Client: My target is an antibiotic biosynthesis monooxygenase from a Rhodospirillaceae bacterium: MYVAINRFKIILGRENDFEKIWHGRDIHLDKVPGFIEFHLLKSKNNAKHALYTSQSTWISEDDFSNWTKSDSFRQAHKGADRHSDIYLGHPKFEGFEVIM

My starting antibody Fv is: VH: EVQLQQSGPELVQPGASVKISCKTSGYEKTVNFRHWVKQSHGKSLEWIGGIVLAVGVASYKQSFKDKATLTVDKSSSTAYMELNSLTSEDSAVYYCATLSSEYWGQGTLVTVSA VL: DILLTQSPAILSVSPGERVSFSCRASQSVFFLLHWFQQRINGSPRLLIEYAQFPVSGIPSRFSGSGSGTDFTLTINSVESEDIADYYCQQTLEDPLTFGSGTKLEIK

Structure prediction before any mutation:
Amino acid sequence: MYVAINRFKIILGRENDFEKIWHGRDIHLDKVPGFIEFHLLKSKNNAKHALYTSQSTWISEDDFSNWTKSDSFRQAHKGADRHSDIYLGHPKFEGFEVIM
Amino acid sequence: EVQLQQSGPELVQPGASVKISCKTSGYEKTVNFRHWVKQSHGKSLEWIGGIVLAVGVASYKQSFKDKATLTVDKSSSTAYMELNSLTSEDSAVYYCATLSSEYWGQGTLVTVSA
Amino acid sequence: DILLTQSPAILSVSPGERVSFSCRASQSVFFLLHWFQQRINGSPRLLIEYAQFPVSGIPSRFSGSGSGTDFTLTINSVESEDIADYYCQQTLEDPLTFGSGTKLEIK
């Protein structure tokens, strides 16, 4: 079982705008082979930014990797510059094997 | 279409400072982030840092923290990079680019005379 | 810092040939690898984002593949306007880093 996360640093005061993007986004992950679940997580703000984490869980790393090569992935990641006004840089990605 | 227009070439003496501008123009309304990239003659591209235009928050590669200062003029949608204490090693073309790097400025040649 | 190693340094091919550019990362960058073209006296031009997705306006002869540490840019049938330097870039972590580049020459 594999977990993929992206950490987003958001400009303070723009939290609602970020959350609206995700609530309005059609992720279409429920139809992707090997997809298990998705959560958008919010951390406590610090003095410099708001922090969010998207978390997706997959049967295997290969299933996640196949998704990143799909049209589904392309559609989910289109137009990065279109929303650049709320982000403090690139999202930070990490992948994890579930061991327990 | 988004266009990034940079200020013109600079010929300067060692120890001086320069301030390079990067102005957004065109149809796109919300291109809010600028990367800055150095390219020495015949060499690869080196990321310097980035800045968010709306709030003026900057981040830097560690080796550039004492060399470069990134600022913005929000009213004109212009990002700036100031390079201080120039040496011949700072002679390069400097680019600005958008967050996704889909749009690049034309580059600004900085030449530090020996 | 994540080191990106491009090979070979120079590719010399005839028009119409298929050519491949290699980029290897010092650690996994997953899918966060991008390809750029830079013609002489030109600015870098984004070709491929997220390892395999051509950006709008890029000729169909360009394609990308790979994940993890090994990535390939391919030109299916080289044209004279493809004479340029080609760079890979990772966006997994700061500082963002570029490869050393591969120069494409036409015989």

Consultant: All structures and binding outcomes here are computer predictions, not measurements.

Client: Numbering each chain sequentially, is heavy N32H with light F30E and F31M harmful or helpful?

Consultant: Very harmful, the model suggests. Originally, heavy Asn32 hydrogen-bonds through its backbone to target Ser84, light Phe30 rests against target Phe93, and light Phe31 sits among target Phe64, Thr68, Phe73 and Phe93. The mutant has no reliable pose, so blaming the lost aromatic rings is only an inference.

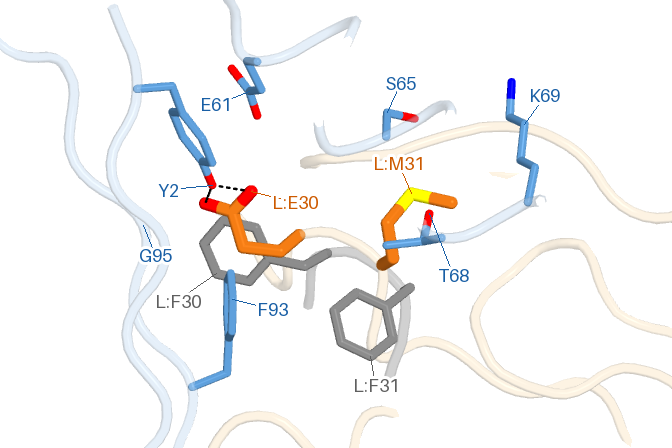
Light F31M and F30E near target Thr68 and Phe93, with old side chains gray, new ones orange and target residues blue. Here and below, any dashes link polar atoms that lie close in one sampled model; the text goes by what most predictions agree on, which may be fewer bonds.

Client: Is heavy T98S with light L32F and L92F predicted to bind more tightly or more loosely?

Consultant: More loosely, by prediction. Heavy Thr98 hydrogen-bonds to target Asp81, and both light leucines touch target Phe93. Larger rings might crowd that spot, but the mutant's placement is too uncertain to tell.

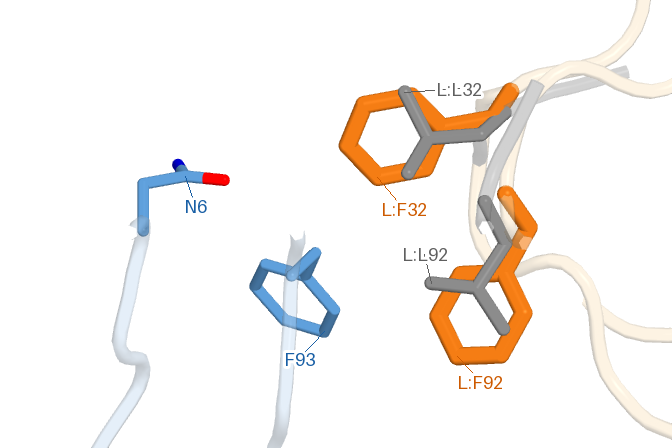
Light L32F and L92F with target Asn6 and Phe93.

Client: Do heavy K29P, T30S and L99Y with light F31Y compromise recognition?

Consultant: No, predicted recognition improves, and this mutant becomes the template, the best design so far. Heavy Pro29 meets target Arg82 and Asp85, where lysine had no lasting contact. Heavy Tyr99, in CDR-H3, keeps leucine's packing on target Ser84, Gly89 and His90 and adds Tyr87. Heavy Ser30 and light Tyr31 preserve their predecessors' contacts. The extra packing may outweigh lost hydrogen bonds to target Asp81 and Ser84.

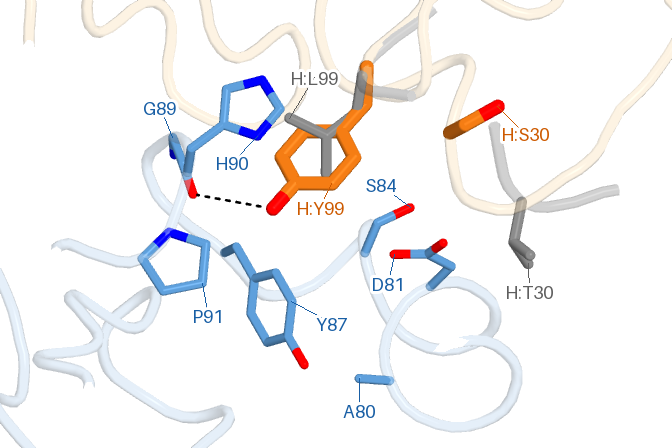
Heavy L99Y and T30S with target Ser84, Tyr87, Gly89 and His90.

Client: Would heavy A54L and Y99F with light Y31K and L32P be expected to raise or lower binding?

Consultant: They are predicted to lower it sharply. Light Lys31 keeps only target Thr68, abandoning the phenylalanines, and light Pro32 lets go of target Phe93. Heavy Phe99 loses target Tyr87, while heavy Leu54 only grazes target Asp85. A charged lysine probably suits that greasy aromatic patch poorly.

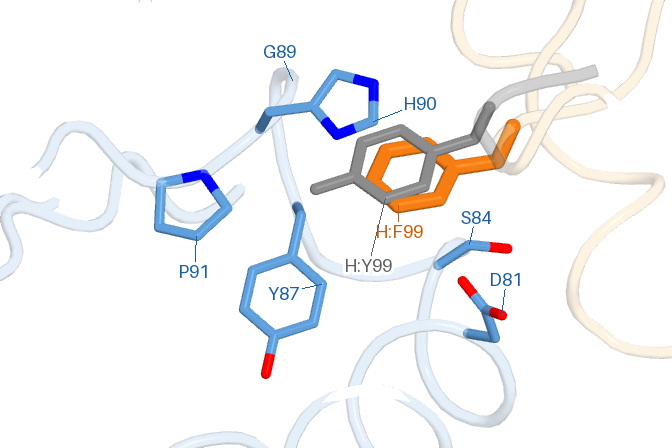
Heavy Y99F with target Ser84, Tyr87, Gly89 and His90.

Client: Is heavy E102D with light F30H and P54S harmful or helpful?

Consultant: Neither, going by the prediction, so the template stays. Light His30 lies against target Phe93 as phenylalanine did, and neither acid at heavy 102 makes steady contact. Light Ser54 drops proline's backbone hydrogen bond to target Arg74, suggesting that bond is dispensable.

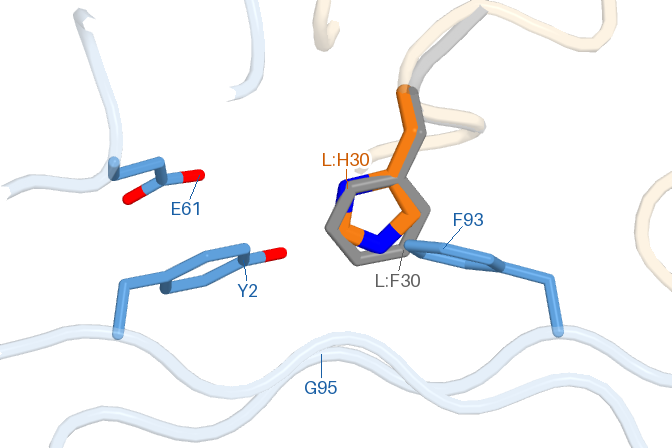
Light F30H with target Phe93 and Gly95.

Client: Is heavy N32G with light F30S and Y50F predicted to bind more tightly or more loosely than the template?

Consultant: More loosely, the model says. Heavy Gly32 trades packing on target Asp85 for a backbone hydrogen bond to Ser84. Light Ser30 still touches target Phe93, and light Phe50 retains target Phe73 and His77. With so much preserved, the contacts don't clearly explain the decline.

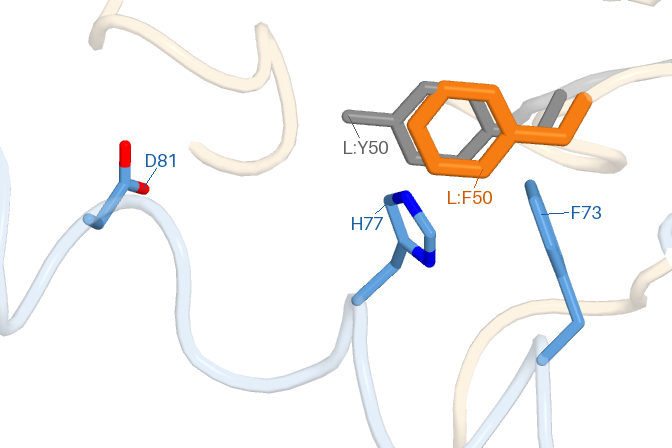
Light Y50F with target Phe73, His77 and Asp81.

Client: Do heavy Y27N, F33Y and Y99T with light L92M compromise recognition?

Consultant: Yes, predicted recognition suffers badly, and no dependable pose emerges. In the template, heavy Tyr27 brushes target Asp85, heavy Phe33 meets target Gly89, and light Leu92 meets target Phe93. Threonine may be too short to span target Ser84 to His90 as heavy Tyr99 does, though any of these mutations could contribute.

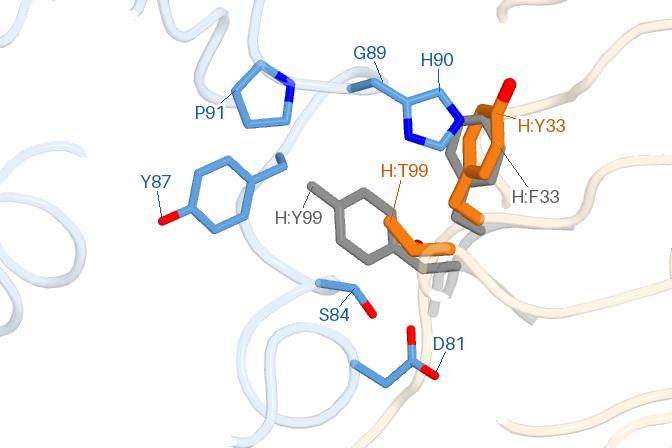
Heavy Y99T and F33Y with target Ser84, Tyr87, Gly89 and His90.

Client: Would light F30H, Q52V and F53H be expected to raise or lower binding?

Consultant: They are predicted to raise it, making this the template. In CDR-L2, light His53 keeps phenylalanine's packing on target Lys69, Phe73 and Arg74, loses Ser70, and hydrogen-bonds to the Thr68 backbone. Light Val52 gives up glutamine's hydrogen bond but stays against target Lys69, and light His30 keeps target Phe93. A ring that both packs and hydrogen-bonds plausibly suits this helical surface, although the credit is shared.

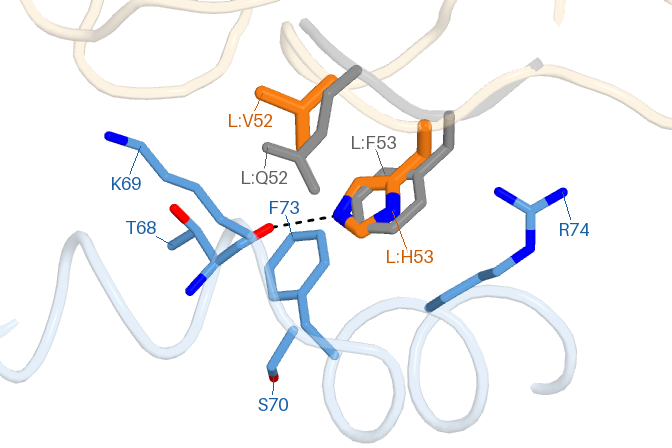
Light F53H and Q52V with target Thr68, Lys69, Phe73 and Arg74.

Client: Is heavy F33M with light Y50I and L96I harmful or helpful?

Consultant: Harmful, the prediction indicates. Heavy Met33 still meets target Gly89 and light Ile50 still meets target Phe73 and His77, while light Ile96 loses a faint touch on target His90. Elsewhere, heavy Pro29 slips off target His83 and Asp85, and heavy Tyr99 off Tyr87. Replacing flat rings may subtly shift the fit.

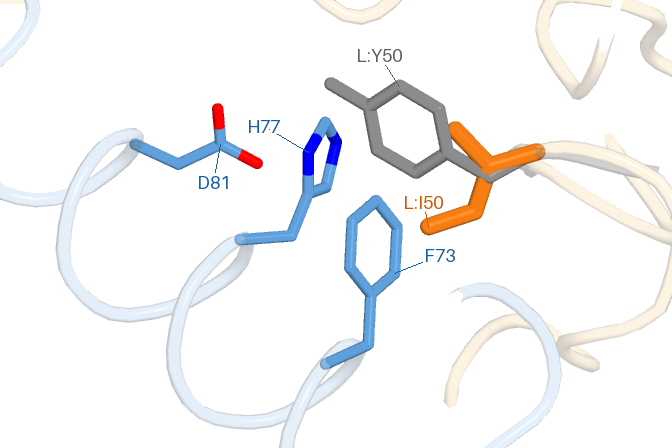
Light Y50I with target Phe73, His77 and Asp81.

Client: Is heavy S30E with light Y31L and Y50L predicted to bind more tightly or more loosely?

Consultant: Far more loosely, as modelled, with no trustworthy pose. Leucine cannot reproduce light Tyr31's hydrogen bond to target Asn6, and both replaced tyrosines lie against target aromatics. Heavy Ser30 bonds through its backbone to target Ser84, so glutamate there might also be repelled by neighboring Asp85.

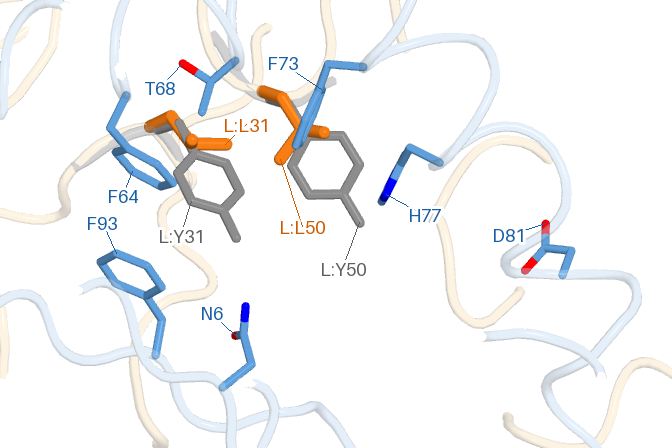
Light Y31L and Y50L with target Asn6, Phe64, Phe73, His77 and Phe93.

Client: Do heavy P29K and Y99E with light V52T and L92A compromise recognition?

Consultant: Yes, predicted recognition weakens. Heavy Lys29 merely skims target Asp85, whereas proline covers Arg82 through Asp85. Heavy Glu99 holds target His90 but loses Ser84, Tyr87 and Gly89. Light Ala92 falls short of target Phe93, while light Thr52 keeps target Lys69. Reduced packing is the likely cost.

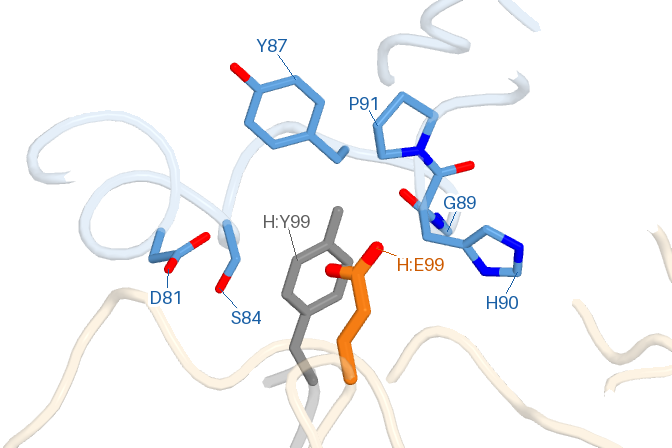
Heavy Y99E with target Ser84, Tyr87, Gly89 and His90.

Client: Would heavy P29R with light Y31F, E49K and D94R be expected to raise or lower binding?

Consultant: They are predicted to lower it greatly, and the pose is uncertain. Light Lys49 removes a like charge near target Asp81, but light Arg94 replaces a salt bridge to target Lys92 with potential repulsion. Heavy Pro29 and light Tyr31's hydroxyl also disappear. The starting design accommodates light Phe31, so I suspect the arginines more.

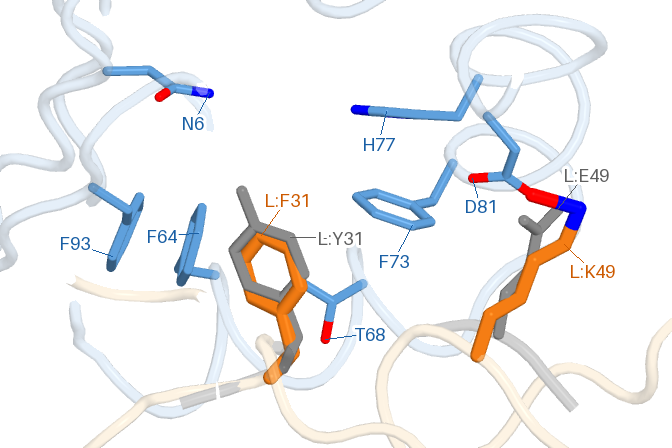
Light Y31F and E49K with target Asn6, Phe73, Asp81 and Phe93.

Client: Are heavy F33G and A54V with light Y50S harmful or helpful?

Consultant: Very harmful, by prediction. Heavy Gly33 loses target Gly89, and light Ser50 loses target His77 and scarcely reaches Phe73. Heavy Pro29 also sheds much of its packing. Heavy Val54 meets target Ile11 more fully than alanine, but that apparently cannot offset the missing rings.

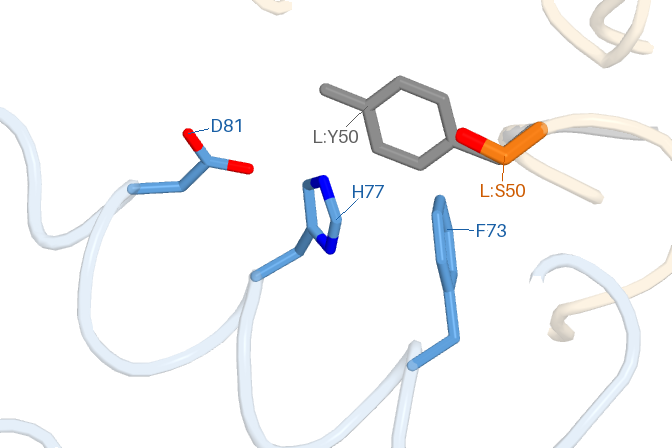
Light Y50S with target Phe73, His77 and Asp81.

Client: Do heavy F33Y and S101F with light E93D and L96S make predicted binding tighter or looser?

Consultant: Tighter, according to the model, so this becomes the template. Heavy Tyr33 keeps target Gly89 and adds His90, although heavy His35 loses its hydrogen bond to that histidine. The other new side chains make no steady target contact, so tyrosine is the plausible but unproven contributor. Its earlier poor showing may reflect companions such as heavy Y99T.

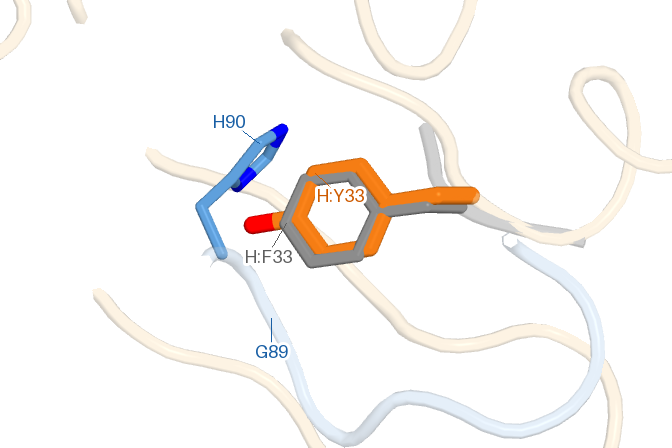
Heavy F33Y with target Gly89 and His90.

Client: Do heavy P29K, S30T and Y99E with light V52T compromise recognition?

Consultant: Yes, severely, in the prediction. Heavy Lys29 loses proline's contacts, heavy Thr30 lacks serine's backbone bond to target Ser84, and heavy Glu99 hardly reaches target His90. Light Thr52 keeps target Lys69. Again, losing heavy Pro29 and Tyr99 together appears to loosen the heavy chain's modelled hold.

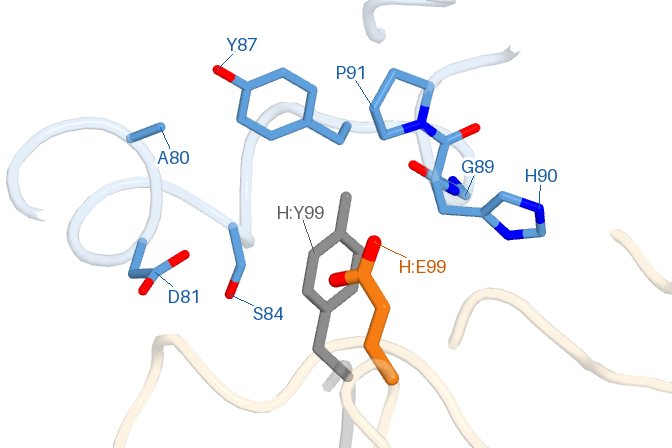
Heavy Y99E with target Ser84, Tyr87, Gly89 and His90.

Client: Which design is best overall?

Consultant: The template carrying heavy K29P, T30S, F33Y, L99Y and S101F with light F30H, F31Y, Q52V, F53H, E93D and L96S. It has a confidently modelled interface and far better predicted binding than the start: VH: EVQLQQSGPELVQPGASVKISCKTSGYEPSVNYRHWVKQSHGKSLEWIGGIVLAVGVASYKQSFKDKATLTVDKSSSTAYMELNSLTSEDSAVYYCATYSFEYWGQGTLVTVSA VL: DILLTQSPAILSVSPGERVSFSCRASQSVHYLLHWFQQRINGSPRLLIEYAVHPVSGIPSRFSGSGSGTDFTLTINSVESEDIADYYCQQTLDDPSTFGSGTKLEIK

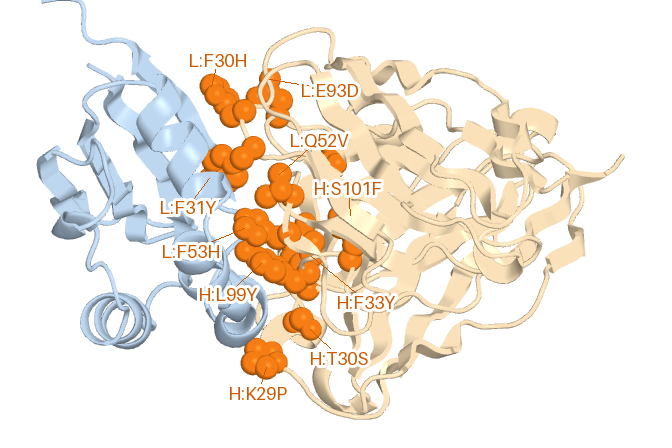
The final complex, with the target pale blue, the binder pale orange and side chains differing from the start as orange spheres.

Client: What does this target want from a binder?

Consultant: The predictions favor broad packing, largely by rings. They favor heavy Pro29 against target Arg82 and Asp85, a heavy Ser30 backbone bond to target Ser84, and tyrosines at heavy 33 and 99 over the target's Gly89–His90 loop.

On the light chain, they favor an aromatic at 31 among the target's phenylalanines, tyrosine at 50 against target Phe73 and His77, and histidine at 53 beside target Thr68. Leucines at light 32 and 92 flank target Phe93, and light Asp94 pairs with target Lys92.

They disfavor shrinking those rings, placing charges at light 31 or heavy 29 and 99, and reversing light Asp94's charge. Because the mutations always come in groups, each single-position preference remains an inference.